Biochemist: The target is a bacterial type II toxin-antitoxin system HicB family antitoxin: MRESDRYVKVVSWSEEDGCYVGMAPGLFSGGCHGDDQQAVFDELVQIVEEWIAHFNSRGEPLPPPTSGRIEQLLHLPAAE

The starting antibody Fv, numbered sequentially along each chain, is: VH: DVQLQESGPSLVKPSQTLSLTCSVTGDSITKLQWSWIRKFPGNRLEYMGYVGKKGYTYYNPSLKSRISITRDTSKNQYYLDLNSVTTEDTATYYCANLELFYWGQGTLVTVSA VL: DIVLTQSPATLSVTPGNSVSLSCRASQSVLHVLHWYQQKSHESPRLLIKFASIRSSGIPSRFSGSGSGTDFTLSINSVETEDFGMYFCQQGLQLPLTFGGGTKLEIK

Co-folded model of the target and the binder:
Amino acid sequence: MRESDRYVKVVSWSEEDGCYVGMAPGLFSGGCHGDDQQAVFDELVQIVEEWIAHFNSRGEPLPPPTSGRIEQLLHLPAAE
Amino acid sequence: DVQLQESGPSLVKPSQTLSLTCSVTGDSITKLQWSWIRKFPGNRLEYMGYVGKKGYTYYNPSLKSRISITRDTSKNQYYLDLNSVTTEDTATYYCANLELFYWGQGTLVTVSA
Amino acid sequence: DIVLTQSPATLSVTPGNSVSLSCRASQSVLHVLHWYQQKSHESPRLLIKFASIRSSGIPSRFSGSGSGTDFTLSINSVETEDFGMYFCQQGLQLPLTFGGGTKLEIK
Repeated sequence: MRESDRYVKVVSWSEEDGCYVGMAPGLFSGGCHGDDQQAVFDELVQIVEEWIAHFNSRGEPLPPPTSGRIEQLLHLPAAE
Repeated sequence: DVQLQESGPSLVKPSQTLSLTCSVTGDSITKLQWSWIRKFPGNRLEYMGYVGKKGYTYYNPSLKSRISITRDTSKNQYYLDLNSVTTEDTATYYCANLELFYWGQGTLVTVSA
Repeated sequence: DIVLTQSPATLSVTPGNSVSLSCRASQSVLHVLHWYQQKSHESPRLLIKFASIRSSGIPSRFSGSGSGTDFTLSINSVETEDFGMYFCQQGLQLPLTFGGGTKLEIK
């Protein structure tokens, strides 16, 4: 299990961009884009790993894990 | 160490295009999102948008069709173009990476006839 | 857009005393709330990220707390170098937004 596994990663279709968008809610607001859903997810994993490595190299703590907190992260209507 | 430096004209006339360059050293702009933010007189900060991985962009709807953010990965630079400026666009403009929390020093652009 | 409301707008303090600055969000930003210090003619300096994580090199007298919609930046035993503007910023939803700021000034 990798440290990046503790952070939820979401890939969804964007009507506005006409492609898939990968995001990591609770870490940062940007993401990655592409036409292949699986490839976008693989890229998103790599982005989160690099981001984690950056802060680990600075000796800084990481934000709280987000795995298991999907409703809170996505502000889902059903949780409302 | 990572440094971001804004450059461009400090005075722009109304109706023209405000064009700025951010030069990045110490890290590659091919990763993550690279943003422009501006601070108006009176200390209000506005997020303008980003250019990100593979050249995808996000623009604040408040700036809609007036804004363009582009990049040149061979120069490790990214750019802001803001069209049809008015005196209300007078602000200090910052380039930044808000995932890694890097900020440039800022450049004041005055829009005046 | 998520509105961040900072209070008070101005805070006068004698060096050595402690202060708390408030930032309230119009909707939950979870823990994705960052605090910056900005002095005249300088760029923002990150103090606290993700509500409570002190950035590298920031003195321990700075601390952050809160989640959801209510956040606090605390400065224990204010020093003269701490005077300036303080902004909160939410990083959860685009467009990213900033609070209106709190000016910390010498009493």

Structural biologist: All structures and outcomes here are a model's predictions, plausible but unverified by measurement.

Biochemist: The first step makes VH Y50F, K53S, K54L and Y56F. Both lysines pair with target Glu43, Tyr50 grazes target Gly30, and Tyr56 meets target Cys19 and His33. With only these differences, would predicted binding stay the same?

Structural biologist: No, it would fall sharply. The model finds no reliable pose. Losing both salt bridges may contribute, but the changes can't be separated.

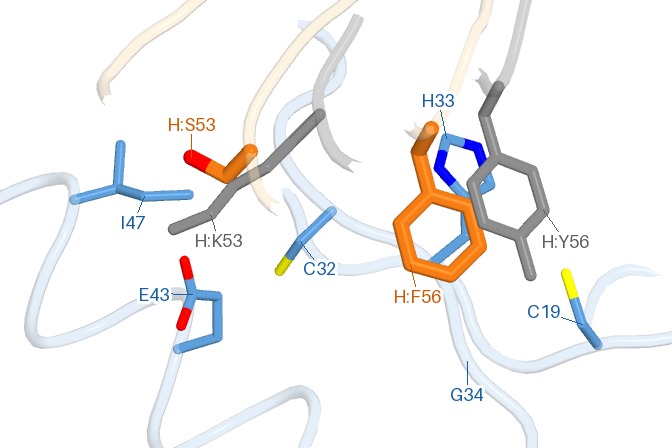
VH Y56F and K53S near target Cys19, His33 and Glu43, with old side chains gray, new ones orange and target residues blue. Throughout, dashed lines are the polar contacts of just the one model drawn; only those that persist from model to model count as bonds in the text.

Biochemist: VH Lys53 pairs with target Glu43, and VH Glu99 touches target Phe28 and hydrogen-bonds through backbone to Trp51. True or false: K53R with E99M strengthens predicted binding.

Structural biologist: True, and this becomes the parent. Arg53 bridges target Glu43 and Glu50 and touches Ile47, while Met99 adds packing against target Trp51. Longer reach and a greasier side chain among aromatics could both help.

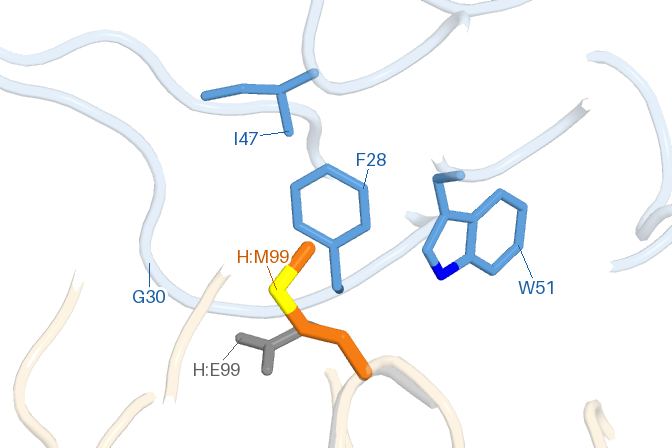
VH E99M beside target Phe28 and Trp51.

Biochemist: VL Leu94 rests on target Ser29. How does predicted binding shift, if at all, with L94V?

Structural biologist: It hardly shifts, so the parent stays. The shorter valine only brushes target Ser29, suggesting that this packing matters little.

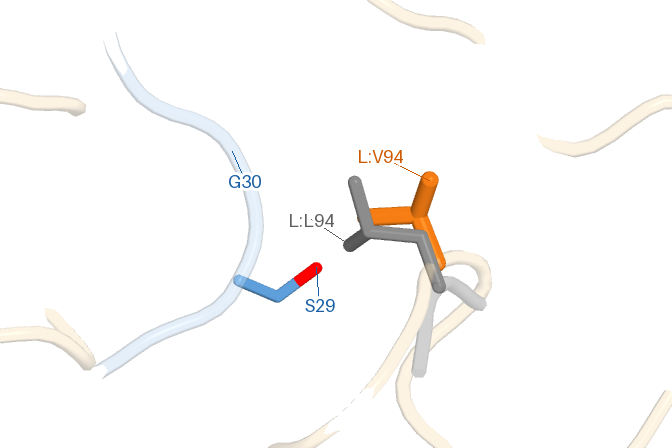
VL L94V beside target Ser29 and Gly30.

Biochemist: In the target, VH Tyr50 touches Gly30, VH Met99 touches Phe28 and Trp51, VH Phe101 touches Phe55, and VL Gly91 bonds to Ser29. If we make VH Y50I, M99I, F101L and VL G91N, do we lose predicted affinity?

Structural biologist: Yes, heavily. Ile50 and Leu101 lose steady contact, and Ile99 loses the backbone bond to target Trp51, though Asn91 still bonds to target Ser29. The smaller replacements for the rings probably fall short.

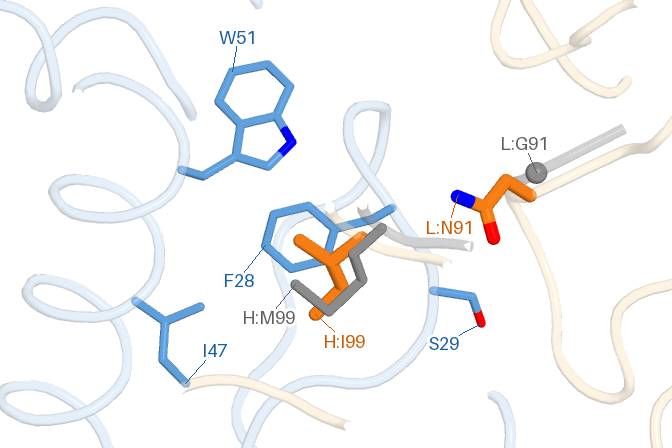
VH M99I and VL G91N near target Phe28, Ser29 and Trp51.

Biochemist: VL Ser56 makes a backbone hydrogen bond with target Glu60. Weaker or stronger in the model: S56E?

Structural biologist: Neither, and we keep the parent. The glutamate pairs with target Arg58 but sits near target Glu60, so attraction and repulsion may cancel.

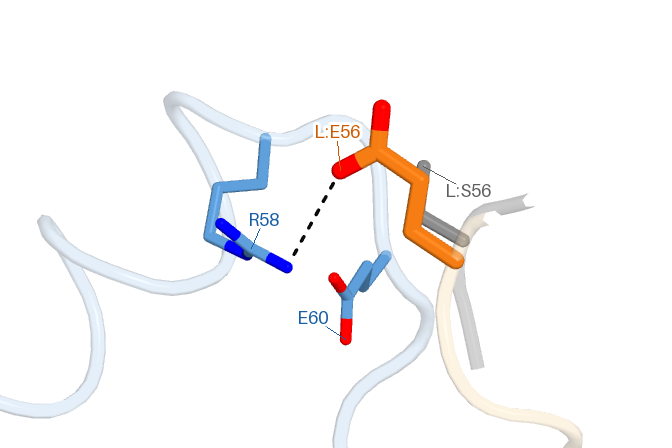
VL S56E near target Arg58 and Glu60.

Biochemist: VH Lys54 pairs with target Glu43. So if I introduce K54R, does predicted binding go down?

Structural biologist: No, it holds steady. Arginine preserves the salt bridge, so either cation seems adequate, and the parent keeps its lysine.

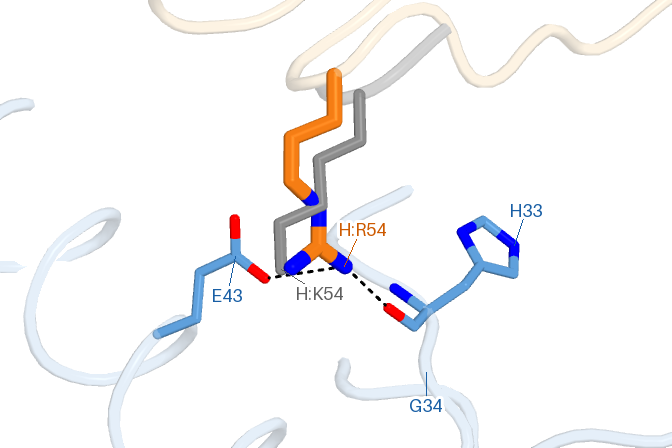
VH K54R near target Glu43.

Biochemist: Next come VH Q33L, R53M, Y56N and F101Y. The old residues respectively meet the target's Gly31 backbone, Glu43 and Glu50, His33, and Phe55. Would predicted binding remain the same?

Structural biologist: No, it would decrease greatly. Leu33 cannot make glutamine's hydrogen bond, the salt bridges from VH 53 and 54 vanish, and Asn56 only skims the surface. Tyr101 trades target Phe55 for His54 and Glu60. The losses probably add up.

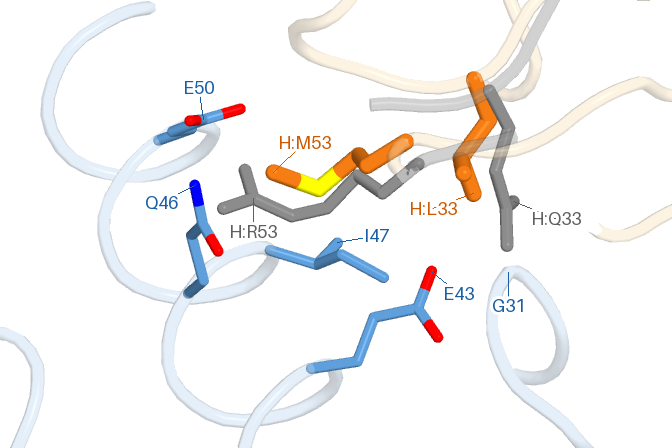
VH R53M and Q33L near target Gly31, Ile47 and Glu50, with the old binder laid onto the new pose.

Biochemist: VH Arg53 bridges target Glu43 and Glu50, and VH Tyr56 lies against target His33. True or false: R53Y with Y56S improves predicted binding.

Structural biologist: False; it weakens. Tyr53 touches target Glu43 and Ile47 without salt bridges, and little Ser56 scarcely reaches target His33. Either loss could matter.

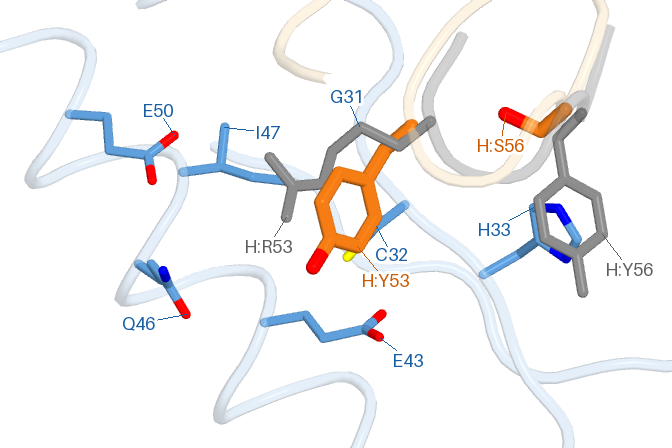
VH R53Y and Y56S near target His33, Glu43 and Ile47.

Biochemist: VH Phe101 contacts target Phe55, and VL Gly91 bonds through backbone to target Ser29. How does predicted binding move with F101I and G91S?

Structural biologist: Downward. Both contacts fade, and VH Leu100 also leaves target Phe55. That aromatic patch may prefer a phenyl ring to a branched side chain.

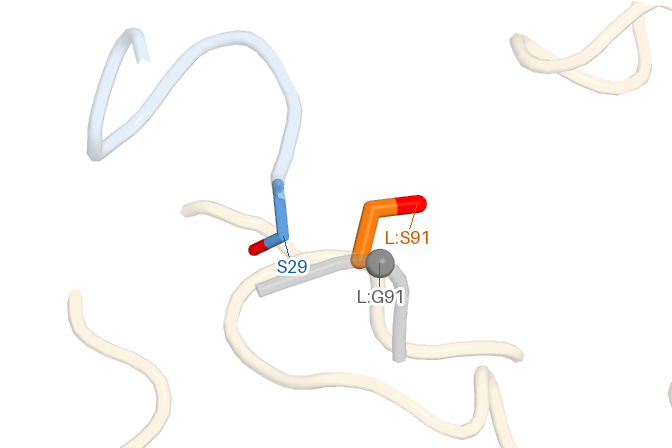
VL G91S beside target Ser29.

Biochemist: Consider VH R53L and Y102S with VL F50L and L94I. In the target, the old residues respectively touch Glu43 and Glu50; His54; Leu27, Trp51 and Pro63; and Ser29. Do we lose predicted affinity?

Structural biologist: Yes, a great deal. The pose shifts, salt bridges to target Glu43 disappear, Ser102 loses contact, and VL Leu50 misses target Leu27 and Trp51. Shrinking both rings probably undermines the fit.

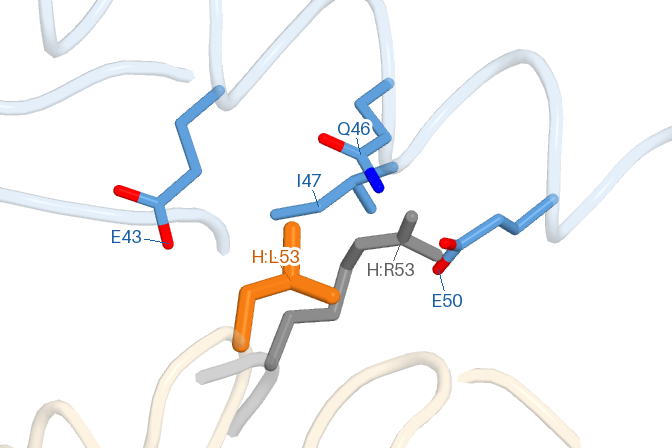
VH R53L near target Glu43, Gln46 and Ile47, with the old binder laid onto the new pose.

Biochemist: VH Leu100 touches target His54 and Phe55, while VL Val32, Ile53 and Leu92 meet target Gly26, Pro61 and Ser29, respectively. Weaker or stronger in the model: VH L100S with VL V32Y, I53K and L92D?

Structural biologist: Far weaker. No dependable pose emerges, so contacts can't explain it. Lost hydrophobic packing and crowding by tyrosine are possibilities.

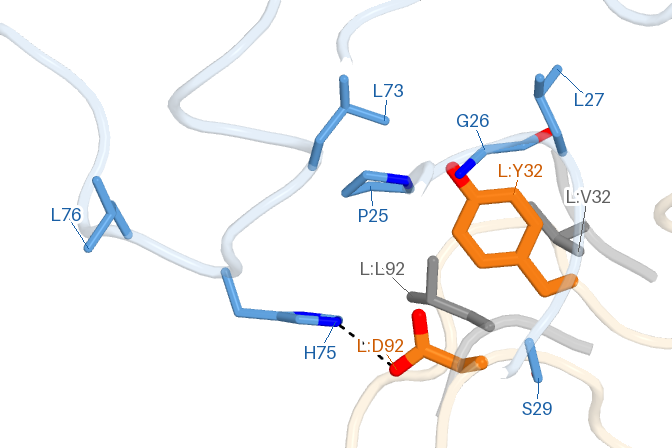
VL V32Y and L92D near target Gly26 and Ser29.

Biochemist: VH Leu32 just grazes target Ile47. If I introduce L32F, does predicted binding go down?

Structural biologist: No, it goes up, giving a new parent. Phe32 lies against target Glu50 and Trp51, apparently filling space that leucine leaves open. Here a single change earns the credit.

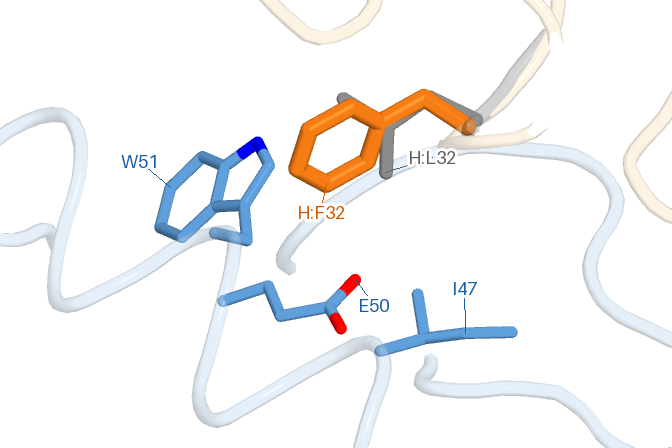
VH L32F near target Ile47, Glu50 and Trp51.

Biochemist: VH Tyr56 meets target His33, VH Met99 meets target Phe28 and Trp51, and VL Leu30 and His31 meet target Gln72 and Pro64. With VH Y56S and M99Q plus VL L30E and H31N, would predicted binding remain the same?

Structural biologist: No, it would decrease. Gln99 keeps its backbone bond to target Trp51 but loses the packing there, and the other replacements make only glancing contact. These polar side chains probably cover the surface less well.

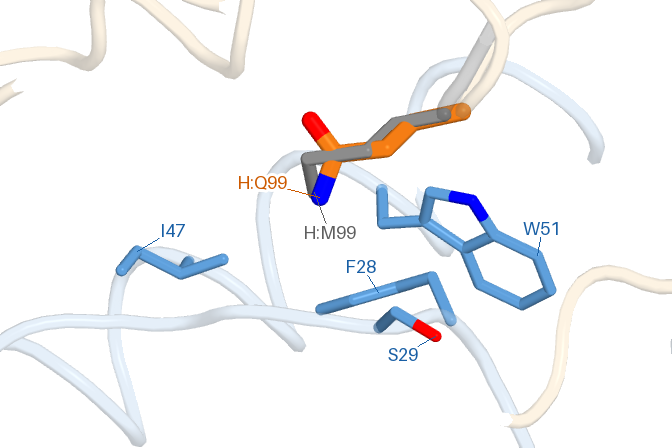
VH M99Q near target Phe28 and Trp51.

Biochemist: VH Tyr56 and Tyr102 touch target His33 and His54, VL Gln27 grazes target Pro77, and VL Gly91 bonds to target Ser29. True or false: VH Y56G and Y102W with VL Q27N and G91A strengthen predicted binding.

Structural biologist: False; it gets much weaker. Ala91 keeps the bond and Asn27 settles against target Pro77, but both histidine contacts fade and VH Phe32 leaves target Glu50 and Trp51. That lost ring packing is a likely cause.

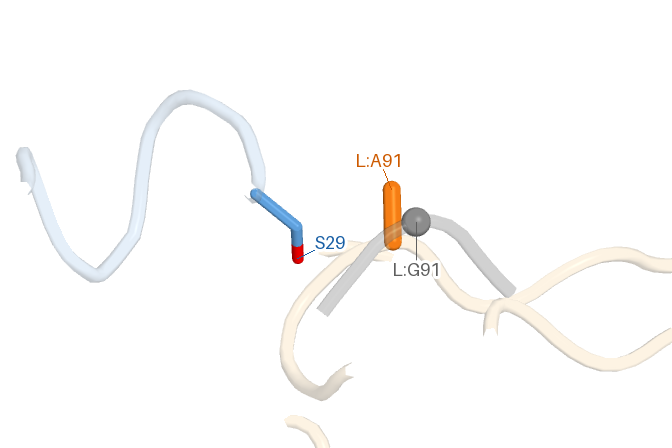
VL G91A beside target Ser29.

Biochemist: VH Tyr56 contacts target His33, VL Phe50 contacts target Leu27, Trp51 and Pro63, and VL Leu92 and Leu94 contact target Ser29. How does predicted binding shift with VH Y56R and VL F50M, L92N and L94F?

Structural biologist: It shifts downward. Arg56 and Phe94 maintain contact, but Asn92 loses the backbone bond. Met50, like leucine earlier, misses target Trp51, hinting that the ring matters.

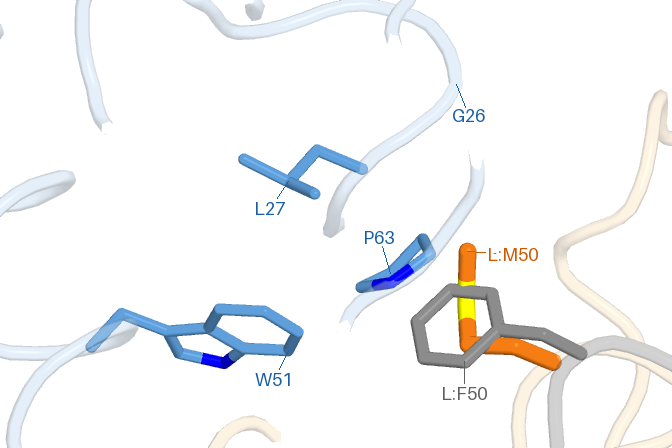
VL F50M near target Leu27, Trp51 and Pro63.

Biochemist: VH Ser28 has no stable contact, VH Gln33 bonds to target Gly31, VH Arg53 bridges target Glu43 and Glu50, and VL Gln93 skims target Ser29. If we make VH S28K, Q33I, R53S and VL Q93E, do we lose predicted affinity?

Structural biologist: No, it holds about level, and the parent stays. Lys28 touches nothing steadily, and Ile33 loses the bond. New hydrogen bonds, from Ser53 to the target's His33 backbone and Glu93 to target His75, may offset that and the lost salt bridges.

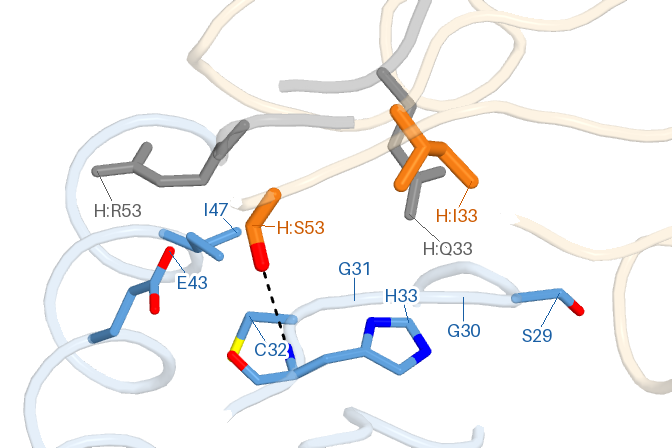
VH R53S and Q33I near target Gly30, Cys32 and His33.

Biochemist: VH Lys31 has no lasting contact, VH Arg53 bridges target Glu43 and Glu50, VL Leu92 bonds through backbone to target Ser29, and VL Leu96 brushes it. Weaker or stronger in the model: VH K31R and R53Y with VL L92E and L96D?

Structural biologist: Stronger, and all are carried forward. Arg31 takes over the bridge to target Glu50, and Tyr53 rests on target Ile47. Glu92 bonds to the target's Gly26 backbone, and Asp96 to target Ser29. Tyr53 may fare better than before because Glu50 has another partner and VH Tyr56 remains, but no change is isolated.

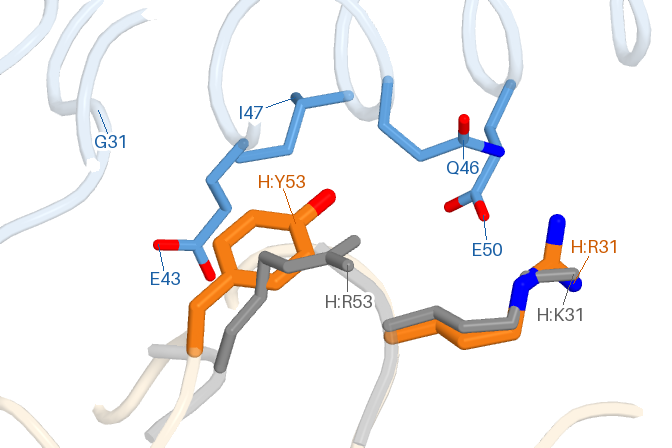
VH R53Y and K31R near target Ile47 and Glu50.

Biochemist: Which design is best overall?

Structural biologist: That last one, predicted to bind far better than the start. It carries VH K31R, L32F, K53Y and E99M, with VL L92E and L96D: VH: DVQLQESGPSLVKPSQTLSLTCSVTGDSITRFQWSWIRKFPGNRLEYMGYVGYKGYTYYNPSLKSRISITRDTSKNQYYLDLNSVTTEDTATYYCANLMLFYWGQGTLVTVSA VL: DIVLTQSPATLSVTPGNSVSLSCRASQSVLHVLHWYQQKSHESPRLLIKFASIRSSGIPSRFSGSGSGTDFTLSINSVETEDFGMYFCQQGEQLPDTFGGGTKLEIK

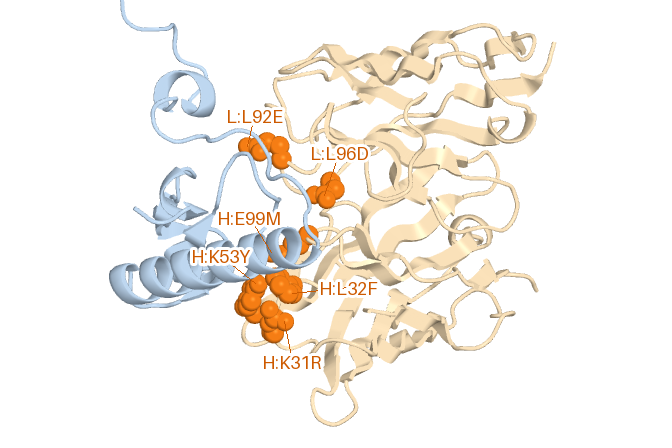
The whole final complex, target pale blue and binder pale orange, with side chains that differ from the start as orange spheres.

Biochemist: What does this target want from a binder?

Structural biologist: The predictions favor hydrophobic cover around target Phe28, Trp51 and Phe55, from VH Phe32, Met99, Leu100 and Phe101 and VL Phe50. They favor cations at VH 31 and 54 facing target Glu50 and Glu43, and tyrosines at VH 56 and 102 against target His33 and His54. Along the target's loop from Gly26 to Gly31, they favor hydrogen-bond partners such as VH Gln33 and VL Glu92 and Asp96.

VH 53 can vary when other contacts compensate, and VL 56 and 94 tolerate the single changes tried. The predictions argue against shrinking the contacting rings, making the hydrophobic center polar, or leaving both target glutamates unpaired, though those warnings rest on combined changes.